Q: What surface does this nanobody cover on its target, a CGGC domain protein from Bacillota?

The target is: MIKIGTLTCLHSNNVCARVGCLKAFQNRSDFFDGYSPDTLLGAMMTCNGCKSVNPKEPDVDEEILEKIDRLVSEEIKVVHVGACRLDREKKECPRIAKICEMIESRGIQVVRGTHRES

The starting binder is: EVQLVESGGGVVQPGGSLRLSCAASGFIISKNYMYWYRQAAGIERELIASIRKDAITYYVDSVKGRFTISRDNSENTMYLQMNSLRAEDTGLYYCAALIRVRRHVFELYWGQGTLVTVSS

Predicted structure:
Amino acid sequence: MIKIGTLTCLHSNNVCARVGCLKAFQNRSDFFDGYSPDTLLGAMMTCNGCKSVNPKEPDVDEEILEKIDRLVSEEIKVVHVGACRLDREKKECPRIAKICEMIESRGIQVVRGTHRES
Amino acid sequence: EVQLVESGGGVVQPGGSLRLSCAASGFIISKNYMYWYRQAAGIERELIASIRKDAITYYVDSVKGRFTISRDNSENTMYLQMNSLRAEDTGLYYCAALIRVRRHVFELYWGQGTLVTVSS
């Protein structure tokens, strides 16, 4: 049994209630296909906002560091990143990319994907 | 079959050193996140160190500067060099591997543990 978490774009909260991500996990579908029934979704975190809202780079942002430290202490082993990491041109948000690198530096696997859009 | 076998535990005086080994079979250690955990009597296992596929290491504060994780890819073996040992380092030491079991899904595999006792 392992614990996993999600990382999503804060701005997407304006229109996304996370139903797709949650359904995919609950059904063990899409990027969650193969997790056992007793796998726990133990964390949900956001990027804390774009540069205009949060001008600190993630690696000196105490709030992001605190959240990542909590992933470690809670034994989160895999973080799935939502499609909201991508802009309309399918480019990954640089802030989320940096946070993923920081998560990986703590020995936590990152998987870029949750549910597939229909 | 994935197997992890720890060795190198023993009794040592405070201030002493030990080197633990984790021999892996059924997977390639350099392609996976690998971990050392320890478990003192009566408490849950705690992560103490990890090594990434690209060899970047992570240590919890209580062992940083005293413990060094490394690996020998030709021997498919991970090591933990433990220096300046203290009584609170006493416990059962486990290695673990996070291994892909599906295209996007990972599972954590454990060794059986090796006992380290730091006592006067």

A: With each chain numbered sequentially, the binder's CDR1 and CDR2 cover a helix end and the stretch after it, target E104 to Q109. Framework Y37 hydrogen-bonds to target E75 and K77. CDR3 lies along the target loop from F31 to Y35 and sets its F106 against the target's strand residues V78, Q109 and V111. These structures and all the outcomes are predictions, so real binding may differ.

Q: Is binding diminished by the first step, R52->H + H104->I?

A: Yes, it is predicted to be greatly diminished. In the starting design, binder R52 rests against target E104 and binder H104 against target F31. The variant has no reliable placement, so neither mutation can be singled out. The start remains the template, the best design so far on which each step builds.

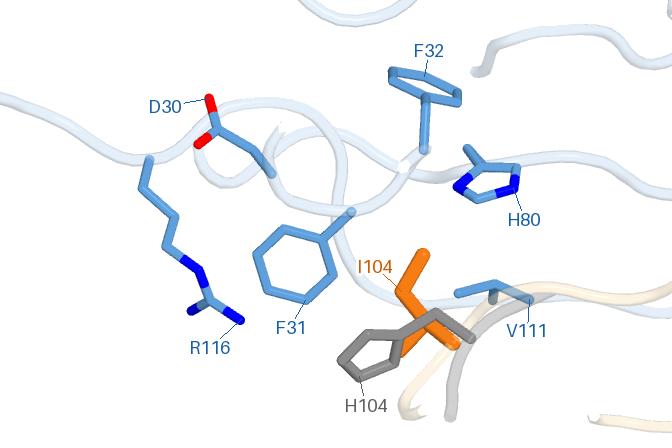
H104->I, with the old side chain gray, the new one orange and target residues, including F31, H80 and V111, blue. Throughout, dashed lines are the polar contacts of just the one model drawn; some don't hold up in repeat predictions, and the text doesn't count them.

Q: How does R52->K + V105->L compare with the template in affinity?

A: Its predicted affinity falls far short. Binder V105 fits against target F32, G34 and Y35. Leucine may be too long there, or lysine may replace arginine poorly beside target E104, but the new pose is too uncertain to tell.

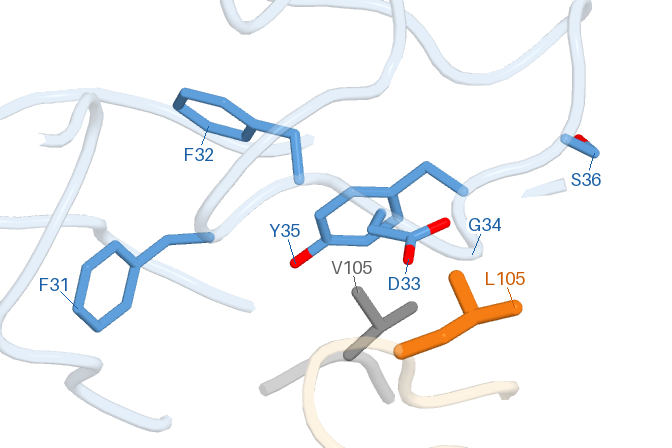
V105->L overlaid on the template pose, beside target F31 to S36.

Q: Y35->S + Y58->P + H104->Q + F106->V: gain, loss, or wash?

A: A large predicted loss, with no dependable pose. Four binder rings go at once: Y35 from target K77 and G107, Y58 from target V72 and R106, H104 from target F31, and F106 from the strands. Lost packing is a plausible cause, though the blame cannot be divided.

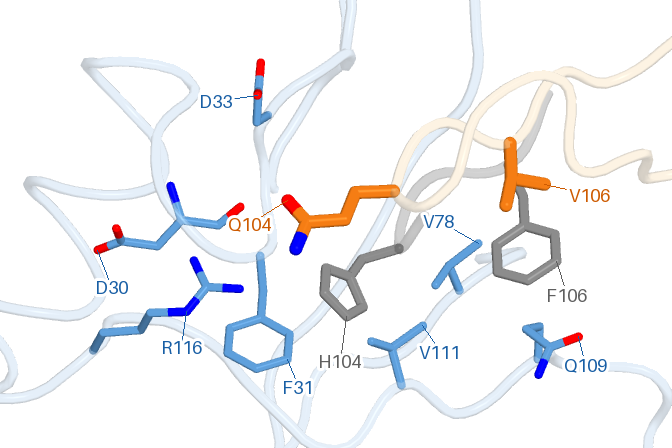
H104->Q + F106->V overlaid on the template pose, near target F31, V78, Q109 and V111.

Q: Is binding preserved, improved, or reduced following Y33->N + V105->S?

A: Sharply reduced, in the prediction. Binder Y33 lies across target G107, I108 and Q109, while binder V105 meets the target loop. Smaller polar side chains probably cover these surfaces less well, although the variant's contacts are unresolved.

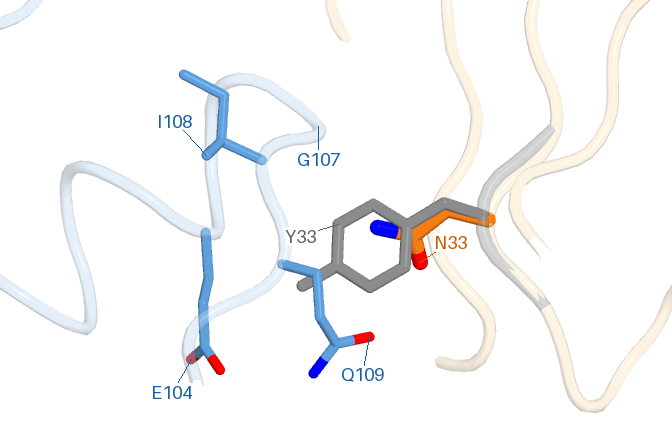
Y33->N overlaid on the template pose, with target E104, G107, I108 and Q109.

Q: Does Y33->F + K53->T weaken or strengthen binding?

A: It strengthens predicted binding and becomes the template. Binder F33 keeps the contacts with target G107, I108 and Q109, suggesting that the ring suffices without its hydroxyl. Binder K53 only grazes target Q109, and threonine there has no lasting contact. The contacts do not explain the gain.

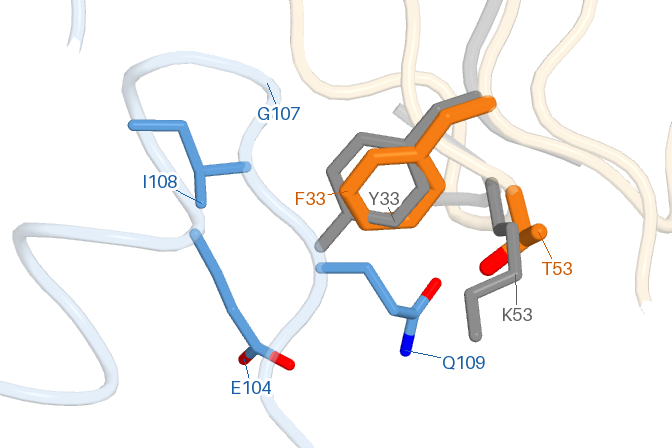
Y33->F + K53->T, with target E104, G107, I108 and Q109.

Q: Is binding diminished in the V105->T + E107->D variant?

A: No, it is predicted to be enhanced, and both mutations carry forward. Threonine has valine's branched shape but adds a hydroxyl. Binder T105 still fits against target F32, G34 and Y35, and now also touches target D33 and hydrogen-bonds to its backbone. Binder E107 brushes target I2, and aspartate brushes both that and target M1. The new bond may help, but its effect is not isolated.

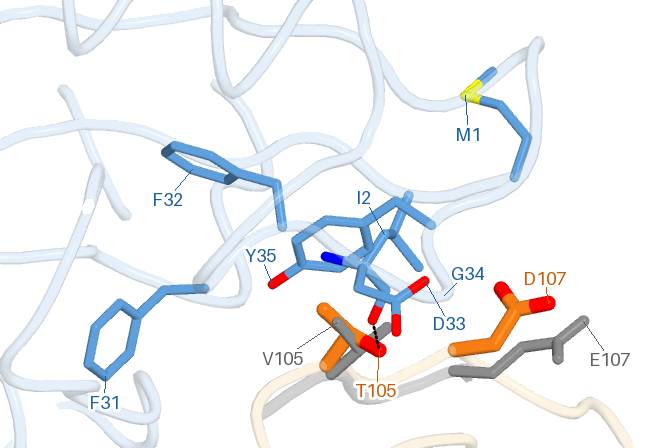
V105->T + E107->D, with target M1, I2 and F31 to Y35.

Q: How does the affinity of F33->L + Y35->T compare with the template's?

A: It is expected to fall far short. Binder L33 only skims target G107, where the ring covers three residues. Binder T35 loses tyrosine's contact with target K77 and its hydrogen bond to the target G107 backbone. Elsewhere, binder Y37 lets go of target E75, and binder E44 comes near that like charge. New contacts from binder Y58 to target S105 and R106 apparently cannot compensate.

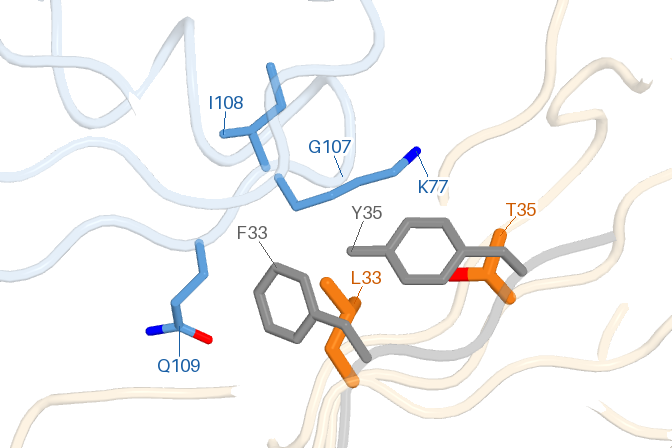
F33->L + Y35->T, with target K77, G107, I108 and Q109.

Q: A quick check on H104->W + T105->M: gain, loss, or wash?

A: A large computed loss. Binder W104 keeps target F31 and adds target V111, but binder M105 holds only target G34 and Y35, without the backbone hydrogen bond. Binder L108 also leaves target K77. The extra bulk may keep CDR3 from settling against the loop.

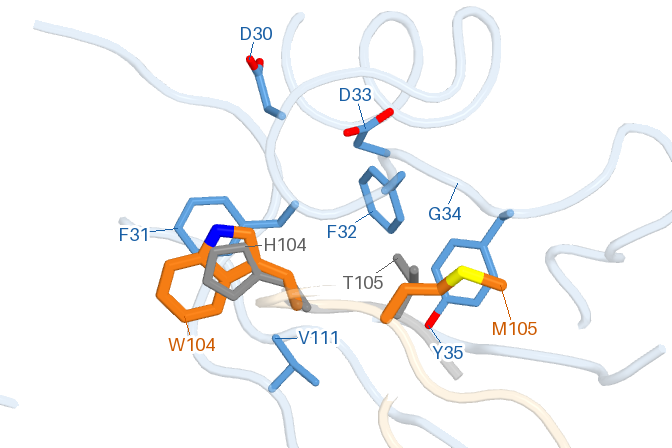
H104->W + T105->M, with target D30 to Y35 and V111.

Q: Is binding preserved, improved, or reduced after K31->D + R102->G?

A: Preserved, as modelled, and the template stays. Binder position 31 makes no stable contact either way. Glycine gives up binder R102's salt bridge to target D33 and its packing against target G34, so these seem to contribute little on balance.

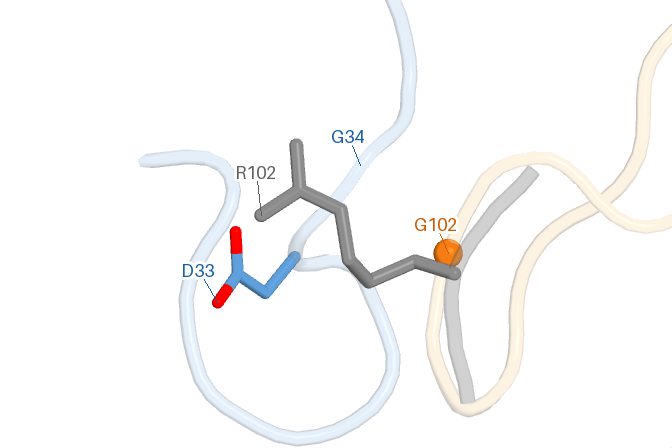
R102->G, with target D33 and G34.

Q: Does I28->T + R102->G weaken or strengthen binding?

A: Neither; predicted binding is steady, and the template is unchanged. Binder position 28 stays off the interface, and the salt bridge to target D33 again disappears without clear cost. Water competes well for surface charges, which may be why.

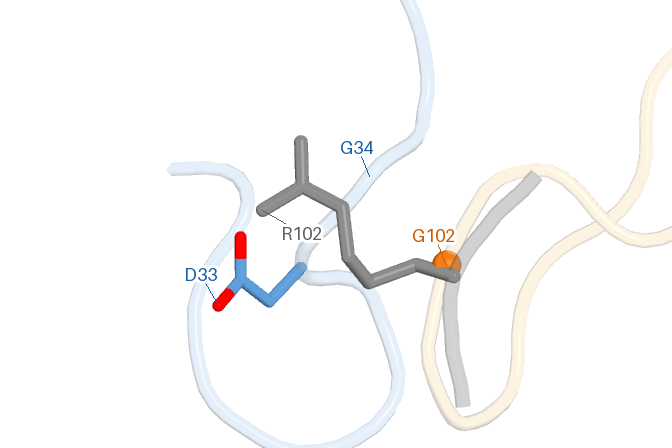
R102->G beside target D33 and G34.

Q: Is binding diminished with Y35->L + S50->P + R102->L + L108->Y?

A: Yes, severely in the prediction, and no clear pose emerges. Leucine cannot make binder Y35's hydrogen bond to target G107. Proline may distort the binder backbone near target R106, and tyrosine adds bulk where binder L108 meets target K77. Losing binder R102 looks less suspect, given the glycine results, though leucine could behave differently.

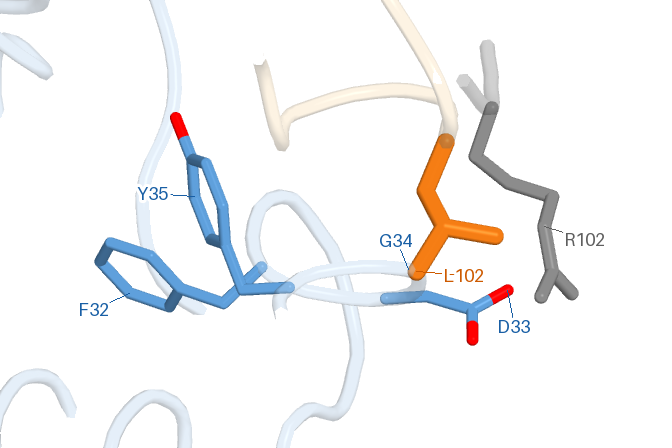
R102->L overlaid on the template pose, with target F32 to Y35.

Q: How does Y35->H + T105->V compare with the template in affinity?

A: Its modelled affinity falls far below. Binder H35 just reaches target G107, losing the hydrogen bond and the contact with target K77. Binder V105 loses the bond to target D33 but keeps most loop contacts. Since earlier templates carry that valine, histidine is the likelier cause.

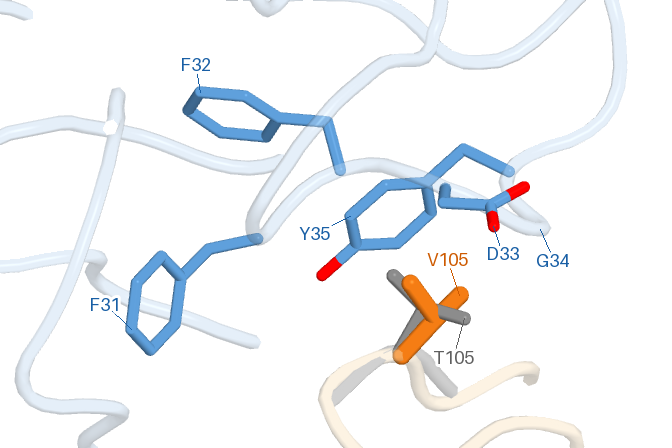
T105->V, with target F31 to Y35.

Q: F33->Q + Y35->G + Y58->Q + L108->V: gain, loss, or wash?

A: A heavy predicted loss. The binder gives up three rings that cover target K77 and R106 to Q109, and its leucine beside target K77 shortens. The variant cannot be placed with confidence, plausibly because so much packing surface is gone.

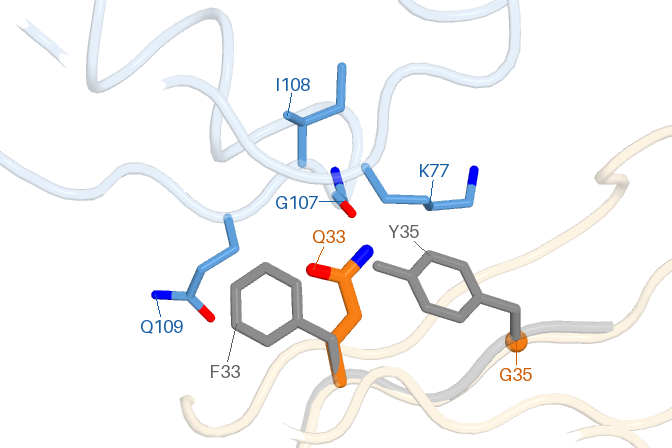
F33->Q + Y35->G overlaid on the template pose, with target K77 and G107 to Q109.

Q: Is binding preserved, improved, or reduced following F33->P + Y58->F + R102->S + D107->L?

A: It is predicted to be much reduced. Proline removes the ring over target G107 to Q109 and may bend CDR1. The other mutations remove a hydroxyl near target R106, the salt bridge to target D33, and a charge near target M1. Without a trustworthy pose, proline is only the leading suspect.

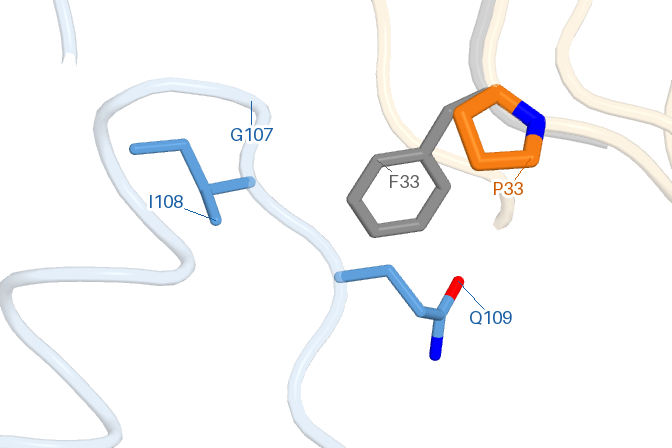
F33->P overlaid on the template pose, with target G107, I108 and Q109.

Q: Does R52->N + D54->K + I56->T + I99->L weaken or strengthen binding?

A: It strengthens computed binding, and all four enter the template. Binder N52 keeps arginine's hydrogen bond to the target E104 backbone, while binder F33 takes over the packing against that residue. Binder T56 gains a contact with target S105. Binder K54 lightly touches target E104, where a positive charge may suit better than aspartate. Binder position 99 stays clear of the target. No single mutation can take the credit.

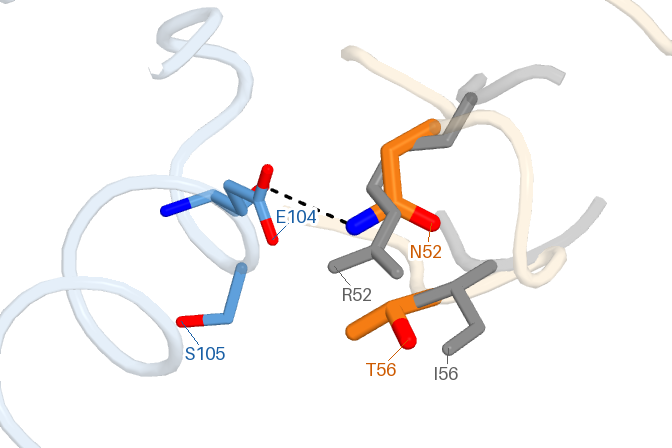
R52->N + I56->T, with target E104 and S105.

Q: Is binding diminished in the T105->F + D107->G variant?

A: Yes, predicted binding is diminished. Like methionine, binder F105 touches only target G34 and Y35 and loses the bond to target D33, again suggesting limited room. Glycine also removes the hydrogen bond that binder D107 makes to the target M1 backbone in this template.

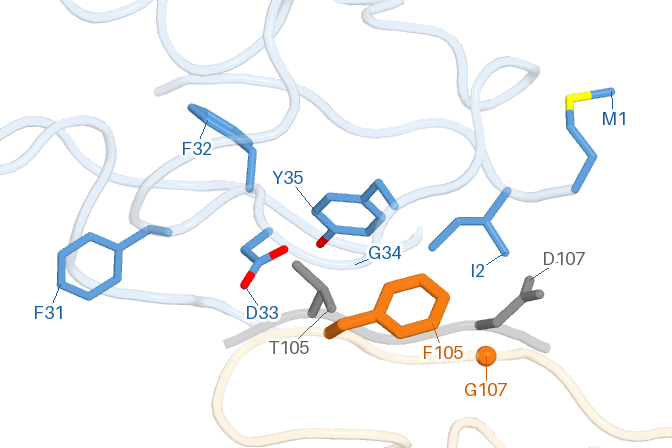
T105->F + D107->G, with target M1, I2 and F31 to Y35.

Q: How does T105->V + L108->I compare with the template in affinity?

A: It matches closely in the prediction, so the template stays. Binder V105 loses target D33 but keeps its other loop contacts, and binder I108 keeps target I2 while leaving target K77. Shape may thus matter more than the hydroxyl at binder position 105, which points further to Y35->H in the earlier loss.

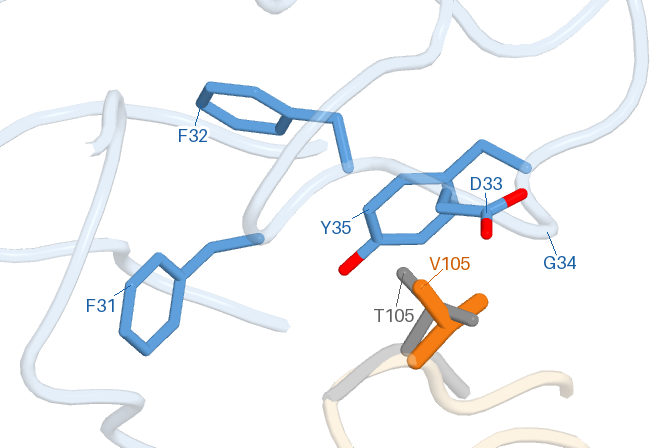
T105->V beside target F31 to Y35.

Q: Which design is best overall?

A: The current template, which is predicted to bind far better than the start. It carries Y33->F + R52->N + K53->T + D54->K + I56->T + I99->L + V105->T + E107->D, and its interface is modelled with confidence.

Its sequence is: EVQLVESGGGVVQPGGSLRLSCAASGFIISKNFMYWYRQAAGIERELIASINTKATTYYVDSVKGRFTISRDNSENTMYLQMNSLRAEDTGLYYCAALLRVRRHTFDLYWGQGTLVTVSS

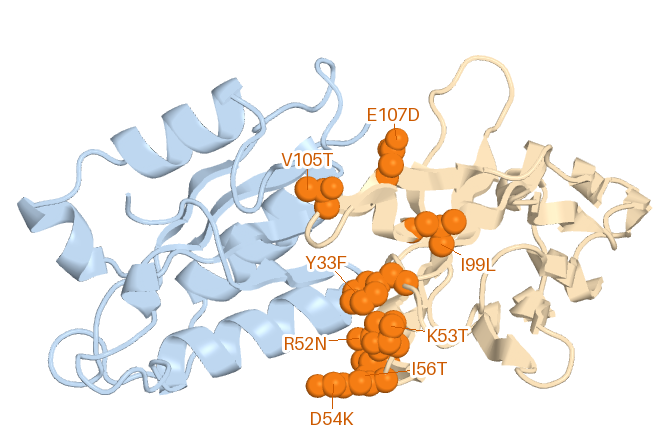
The final complex, with the target pale blue, the binder pale orange and side chains that differ from the start as orange spheres.

Q: What does this target want from a binder?

A: The predictions favor rings over target G107 to Q109: phenylalanine at binder position 33, and at 35 a tyrosine that reaches target K77 and bonds to the target G107 backbone. Along the target loop, they favor a small branched residue, threonine or valine, at binder position 105. Near target E104 and S105, they favor binder N52, K54 and T56 as a group.

Binder Y37, Y58, H104 and F106 remain in every improved design, though their separate contributions are unknown, while binder R102's salt bridge appears dispensable. The predictions argue against replacing binder Y35, removing the ring at binder position 33, adding bulk at 105 or introducing prolines at the interface, with the caution that each of these always comes alongside other mutations.